Designing a nanobody against a bacterial nucleotidyl transferase domain protein

The target is a bacterial polymerase nucleotidyl transferase domain-containing protein, possibly just one domain of it. Its sequence is: MKSSKDIKTKLEDRKKELFEKSPIKTLAIFGSFARNEQKLTSDLDLMVEFHSRVGSEFIELADELEEILGIKVDLVSKKGIKERYFERIKEDLIYV

The site spans helices, strands and loops, and mixes hydrophobic side chains with charged ones. The binder is a nanobody that starts as: EVQLVESGGGLVQPGRSLTLSCAASGSIIFLYAMGWYRQAPGKQRELVAAIVDDSTNYADSVKGRFTISRDNAKNSIYLQMNSLRPEDTALYYCARIGGHRPDSNYWGQGTQVTVSS

Folding the sequences together gives this model.
């Protein structure tokens, strides 16, 4: 089972390439992996914020993250998250 | 468990309009990329329209005629289909999009749209 540390390291190794392909402002691990509560069947929750509007880049990023990490990724847009929910999880976030 | 339920399909004449609806449960859809796909007999399922945040994207064949929209309060997305053509005949699927591969997505059961004289 991959840890959040392992995931962060893999993402950091590819960070330049990832951030060049898409207008990524921030990328963070959250959810069960960020809290070290993941199970073998858990999907990895990643939150992305972009500098600018995206279209197909969101879907392409999700594909690439799954390929890099070898685990199913649930990619969530920070822009879509309600302020109250973000306030509850922000201390758990692990930024890449 | 994510569940997506499409509605609004039917038989219409060319040039007419339909609105498809997709109600989601088990997931808050405004956090994700959502979309409409269609599959005509003997063809592969194709992306018709996608929405993430407030950004929309359309297949060239429907651009200017179809509009995807989202109602966060109802946890639903819609597809407004105007100026329908016989080639729009297909089974239309709602999806929570996880990638380009079909097994990366959560799918509804589909709603049939038939455009015929």
């Amino acid at each position: 089972m991959k840890s959040s540390k392992d995931i962060k390291t893999k993402l950091e190794d590819r960070k330049k390439e990832l951030f060049e392909k898409s207008p990524i402002k921030t990328l963070a691990i959250f959810g069960s992996f960020a809290r070290n509560e993941q199970k073998l069947t858990s999907d990895l929750d990643l939150m992305v914020e972009f500098h600018s509007r995206v279209g197909s880049e969101f879907i392409e990023l999700a594909d690439e993250l799954e390929e890099i990490l070898g685990i199913k990724v649930d990619l969530v847009s920070k822009k879509g998250i309600k302020e109250r929910y973000f306030e509850r999880i922000k201390e758990d976030l692990i930024y890449v | 468990e994510v569940q997506l339920v499409e509605s609004g399909g039917g038989l219409v004449q060319p040039g007419r309009s339909l609105t498809l609806s997709c109600a989601a449960s088990g997931s808050i859809i405004f956090l994700y990329a959502m979309g409409w796909y269609r599959q005509a007999p003997g063809k592969q399922r194709e992306l018709v329209a996608a929405i993430v945040d407030d950004s929309t994207n359309y297949a060239d064949s429907v651009k200017g005629r179809f509009t995807i929209s989202r109602d966060n309060a109802k946890n639903s997305i819609y597809l407004q289909m105007n100026s329908l053509r016989p080639e729009d005949t297909a089974l239309y699927y709602c999806a929570r999009i996880g990638g380009h591969r079909p097994d990366s997505n959560y799918w509804g059961q589909g709603t049939q749209v038939t455009v015929s004289s």

Numbering runs sequentially along each chain, not by an antibody scheme. At the start, the binder's CDR1 loop lies against target Val76, Gly80 and Lys82, CDR2 meets target Arg53, Phe58 and Ser77, and CDR3 reaches target Ile59, Asp63 and Asp74. No experiments stand behind these structures or outcomes; all are computed predictions. Each round changes the best design so far and is judged against it.

Q: With Val52Gln/Thr56Ser/Gly98Arg/Gly99Ala, is binding to the target tightened or loosened?

A: Loosened greatly, by the look of the prediction. Binder Val52 rests on target Phe58, while the other three positions only graze the target. A polar glutamine may suit that aromatic ring poorly, but the variant cannot be placed reliably, and no single change can be blamed. The starting design stays.

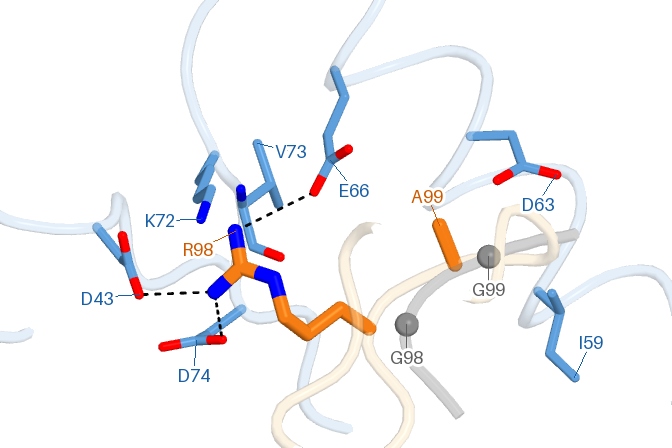
Gly98Arg and Gly99Ala near target Asp43, Asp63 and Asp74, with old side chains gray, new ones orange and target residues blue. Only one of the repeated predictions is pictured each time, with dashes for its possible hydrogen bonds; the description keeps to bonds found in a majority of the models.

Q: What would you expect if Gly99Leu alone were applied to the binder?

A: Expect much weaker binding. Binder Gly99, in CDR3, only brushes target Ile59 and Asp63, yet with leucine there the model finds no convincing complex. Glycine allows backbone shapes that other residues resist, so the loop may depend on that freedom. The glycine is kept.

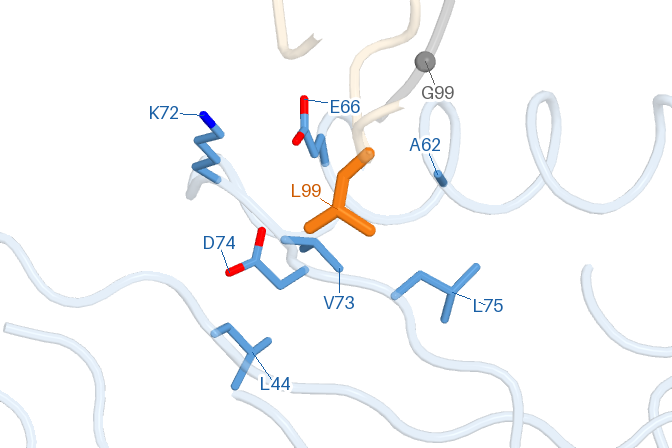
Gly99Leu laid onto the earlier design's pose, near target Ala62, Glu66 and Val73.

Q: Can you say whether Leu31Lys/Val52Tyr/Gly98Gln/Gly99Ala raises binding?

A: It doesn't; predicted binding falls sharply, and the set is dropped. Binder Leu31 lies against target Val76 and Ile81 and shares a backbone hydrogen bond with target Ser77. Lysine would bring charge to that greasy patch, tyrosine would add bulk beside target Phe58, and both CDR3 glycines are lost. Any of these could matter, and the new contacts are uncertain.

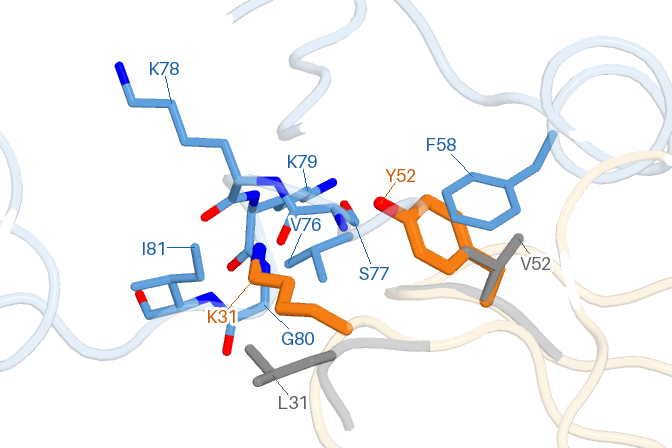
Leu31Lys and Val52Tyr laid onto the earlier design's pose, near target Phe58, Val76 and Ile81.

Q: Should Ala33Tyr be included in affinity maturation?

A: It is optional; predicted binding is about the same. Binder Ala33, in CDR1, touches target Phe58. Tyrosine keeps that contact, reaches target Ile59 and hydrogen-bonds to the backbone of target Gly55. The contacts do not explain why these additions bring no gain, and alanine stays.

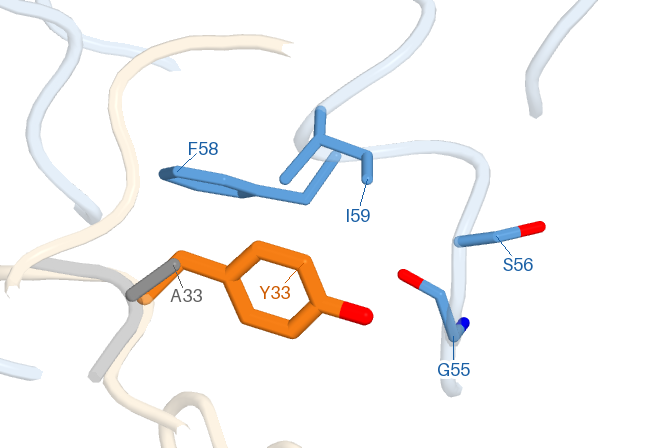
Ala33Tyr with target Gly55, Phe58 and Ile59.

Q: Does Asn57Met/Gly98Phe sacrifice binding strength?

A: Yes, predicted strength is sacrificed. Binder Asn57 skims target Ser56, and binder Gly98 skims target Ala62, Asp63 and Glu66. Large hydrophobic side chains may be ill suited to these mostly polar surroundings, though there is no dependable structure to show it. Neither change is kept.

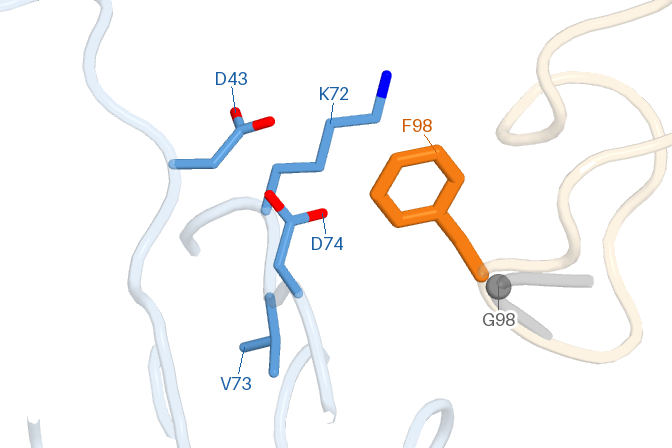
Gly98Phe with target Asp43, Lys72 and Asp74.

Q: With His100Ser, is binding tightened or loosened?

A: Seemingly neither, as modelled. Binder His100, in CDR3, leans on target Ile59, Glu60 and Asp63, and hydrogen-bonds to that aspartate through both backbone and side chain. Serine gives up the packing but keeps the bonds, while binder Leu31 gains contact with target Gly80. The bonds may therefore matter more than the ring. Histidine remains.

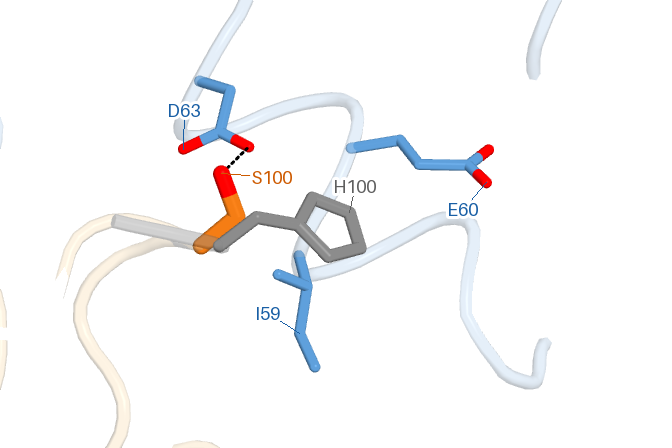
His100Ser with target Ile59, Glu60 and Asp63.

Q: What would you expect from putting Asp53Lys into the binder?

A: Expect far weaker binding. Binder Asp53, in CDR2, hydrogen-bonds to target Ser77 and sits against target Lys79. The variant has no trustworthy placement, but a long, positive side chain would plausibly lose the bond and repel the target's lysine. Aspartate is retained.

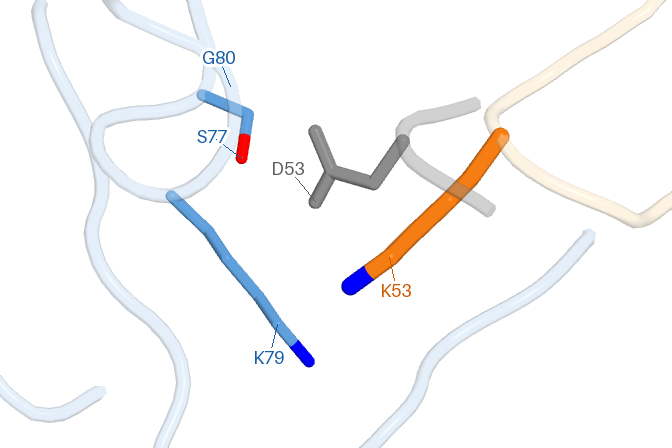
Asp53Lys with target Ser77, Lys79 and Gly80.

Q: Would you say Val52Leu/Asn57Gln raises binding?

A: It doesn't; computed binding is flat. Binder Leu52 keeps valine's contact with target Phe58 and adds target Ser77. Binder Gln57 turns a glancing touch on target Ser56 into packing and a hydrogen bond to its backbone. Both changes preserve side-chain character, which may be why they are tolerated, but neither is carried forward.

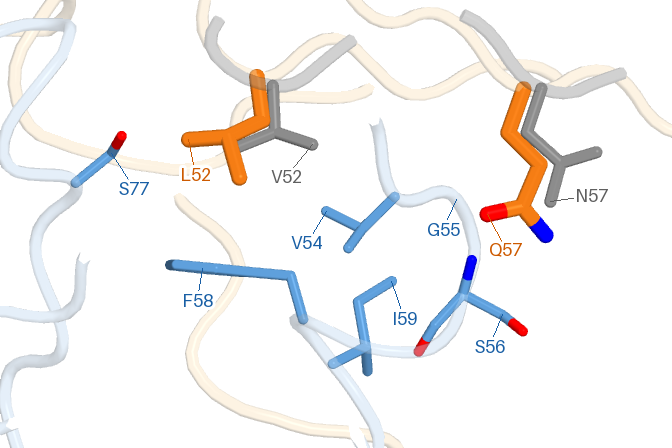
Val52Leu and Asn57Gln with target Ser56, Phe58 and Ser77.

Q: Should Tyr32Phe/Ala33Trp go into affinity maturation?

A: No; the pair is predicted to undermine binding. Binder Tyr32 rests on target Val76 and binder Ala33 on target Phe58, and their replacements cannot be positioned with confidence. Since tyrosine is tolerated at binder position 33, tryptophan may be too large, or the hydroxyl lost at position 32 may matter. Both changes are set aside.

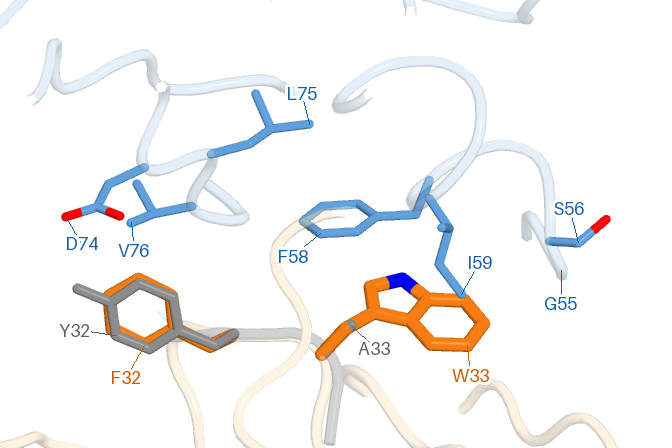
Tyr32Phe and Ala33Trp with target Phe58, Ile59 and Val76.

Q: Does Tyr32Leu/Asp53Asn/Arg101Phe/Tyr106Thr cost binding strength?

A: Yes, a great deal in the prediction, and the set is discarded. It removes the binder's aromatic ring at target Val76 and its negative charge beside target Lys79. It also alters two marginal CDR3 contacts, Arg101 near target Asp63 and Glu66, and Tyr106 near target Asp43 and Lys72. No reliable complex emerges, and the effects cannot be separated.

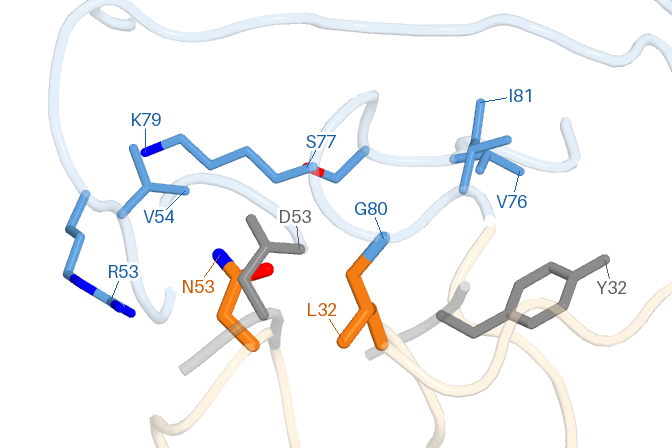
Tyr32Leu and Asp53Asn with target Val76, Ser77 and Lys79.

Q: With Phe30Leu, is the hold on the target tightened or loosened?

A: Tightened, by the look of the model. In CDR1, leucine keeps phenylalanine's contacts with target Gly80 and Lys82 and adds a backbone-to-backbone hydrogen bond with that glycine. The binder shifts: its Tyr32 gains target Phe58 and Ser77, and its Val52 gains target Gly55, while its Leu31 lets go of target Val76, Ser77 and Ile81. The smaller side chain may let the loop settle differently. This becomes the best design so far.

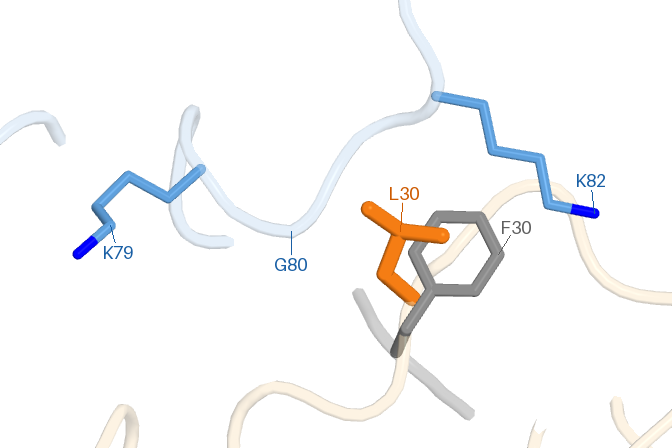
Phe30Leu with target Lys79, Gly80 and Lys82.

Q: What would you expect if Val52Ile/Gly98Arg were added?

A: Expect stronger binding. Binder Ile52 touches target Gly55, Phe58 and Ile59, just as valine does. Binder Arg98 replaces a nearly idle glycine with salt bridges to target Asp43 and Asp74. Elsewhere, packing around target Phe58 and Ile59 is rearranged, and binder Ser55 loses its hydrogen bond to target Val54. Charge pairing is the likelier cause, though neither change is tested alone. Gly98Arg also appears in the first round, so that loss may stem from its companions or the earlier pose. Both changes are carried forward.

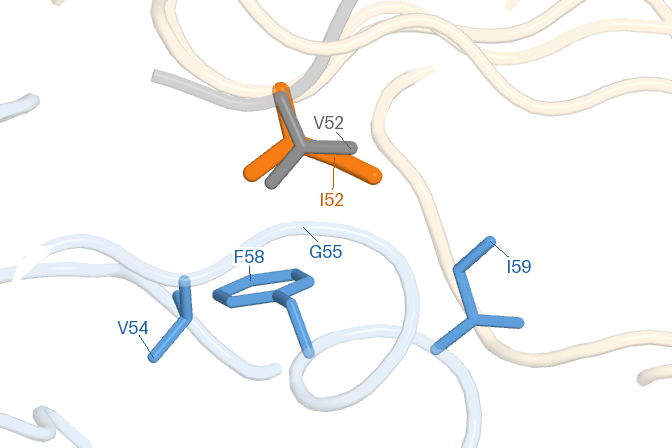
Val52Ile with target Gly55, Phe58 and Ile59.

Q: Can you say whether Leu30Ser/Leu31Pro/Ala33Tyr/Ser55Gly raises binding?

A: It does, as computed. The pose shifts again. Where binder Leu31 has no steady contact, proline nestles against target Val76 and Gly80 and restores the backbone bond with target Ser77. Binder Ser30 hydrogen-bonds to the backbone of target Gly80 but leaves target Lys82, binder Tyr33 adds target Ile59 to its Phe58 contact, and binder position 55 stays peripheral. Binder Tyr32 regains target Val76 and binder Asp53 its bond to target Ser77, while a few other CDR1 contacts go. Proline may steady the loop, but credit belongs to the whole set, which is kept.

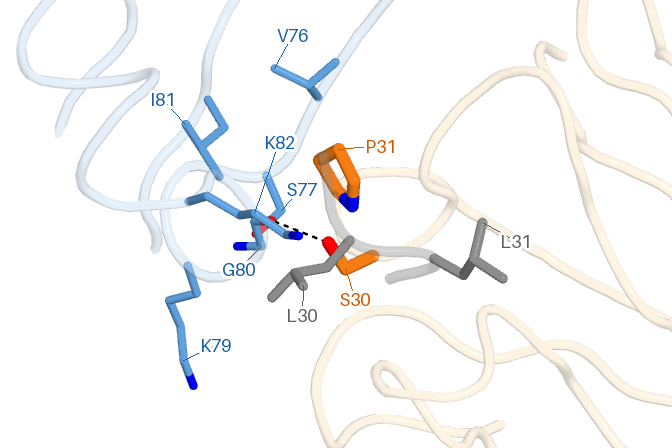
Leu30Ser and Leu31Pro with target Val76, Ser77 and Gly80.

Q: Should Arg98His/Gly99Leu be taken into affinity maturation?

A: No; it lowers predicted binding. Binder His98 touches target Asp74 and hydrogen-bonds to the backbone of target Val73, but arginine's salt bridges vanish, as does the one from binder Arg96 to target Asp74. Binder Leu99 gains packing on target Ala62, Asp63 and Glu66, apparently too little to offset the lost charge pairs and perhaps the lost flexibility. The best design so far stands.

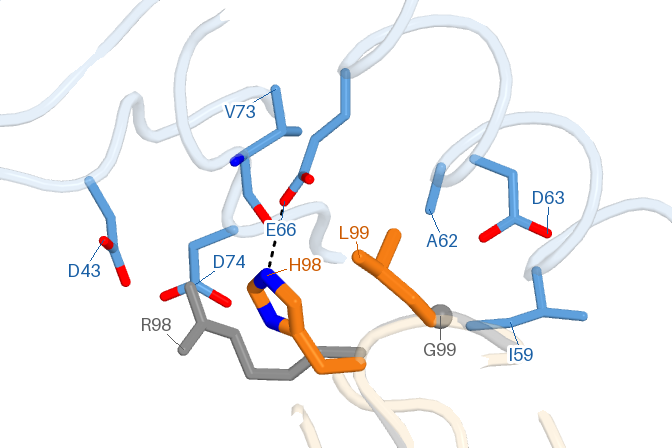
Arg98His and Gly99Leu with target Asp43, Asp63, Val73 and Asp74.

Q: Does Ile29Val/Ser104Asn sacrifice binding strength?

A: No, modelled strength is preserved. Neither isoleucine nor valine at binder position 29 holds a steady contact, and binder position 104 goes from none to merely grazing target Glu66 and Lys72. Both seem too peripheral for these mild changes to matter, and neither is adopted.

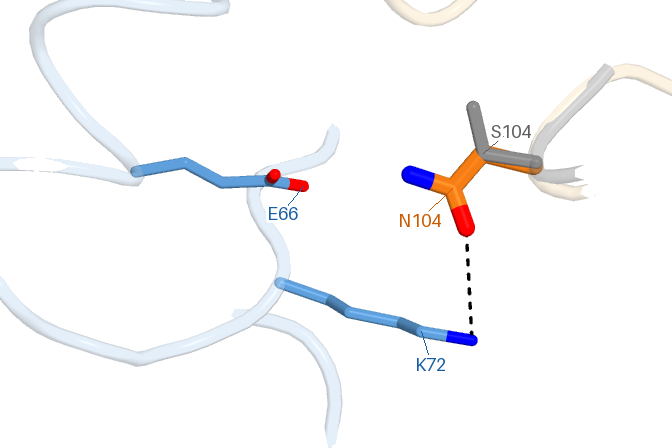
Ser104Asn with target Glu66 and Lys72.

Q: With Pro31Asp/Ile52Leu/Asp54Gly/Arg96Phe, is binding tightened or loosened?

A: Loosened greatly, according to the prediction. The set removes the salt bridges from binder Asp54 to target Arg53 and from binder Arg96 to target Asp74, and puts a charge where proline meets target Val76. Leucine at binder position 52, tolerated earlier, is the least suspect, but the variant's arrangement is unresolved and the cause uncertain. Nothing is kept.

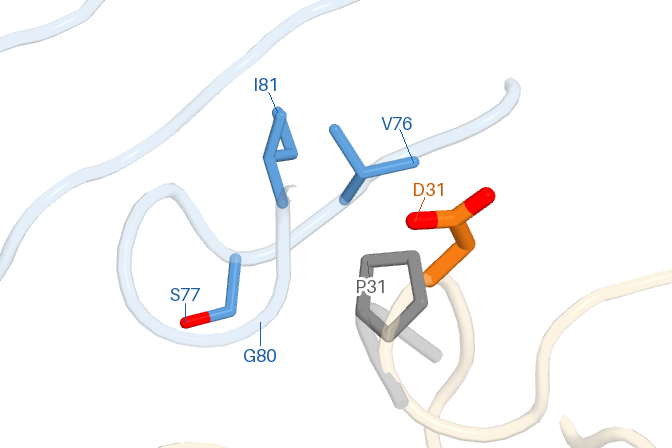
Pro31Asp laid onto the earlier design's pose, near target Val76, Ser77 and Gly80.

The best design overall carries Phe30Ser/Leu31Pro/Ala33Tyr/Val52Ile/Ser55Gly/Gly98Arg and is predicted to bind far better than the start. Its sequence is: EVQLVESGGGLVQPGRSLTLSCAASGSIISPYYMGWYRQAPGKQRELVAAIIDDGTNYADSVKGRFTISRDNAKNSIYLQMNSLRPEDTALYYCARIRGHRPDSNYWGQGTQVTVSS

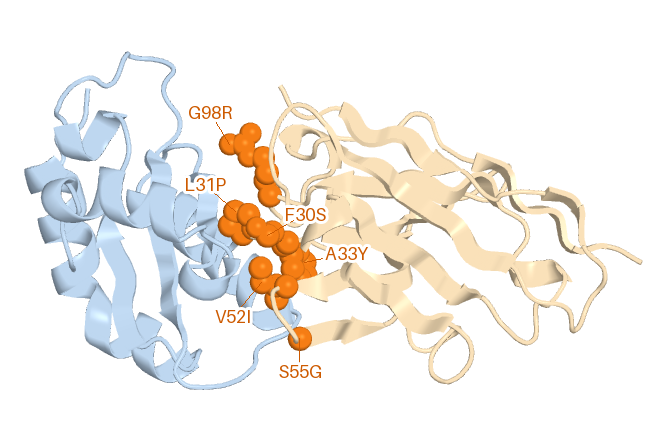
The whole final complex, with the target pale blue, the binder pale orange and side chains that differ from the start as orange spheres.

The predictions favor a binder that covers this target's hydrophobic patches and matches the charges around them. Binder Tyr33, Ile97 and a medium aliphatic residue at position 52 cover target Phe58 and Ile59. Binder Pro31 and Tyr32 cover target Val76, while a residue smaller than phenylalanine at binder position 30 hydrogen-bonds to target Gly80. Binder Arg96 and Arg98 face the acidic patch of target Asp43 and Asp74. Binder Asp53 meets target Ser77 and Lys79, binder Asp54 pairs with target Arg53, and a hydrogen-bonding side chain at binder position 100 serves target Asp63.

On the binder, the predictions most clearly disfavor lysine at position 53 and leucine in place of Gly99; every variant lacking that glycine fares worse. With less certainty, because the changes come in groups, they also argue against charge at position 31, tryptophan at 33, polar or aromatic residues at 52, and giving up Tyr32 or either salt-bridging arginine.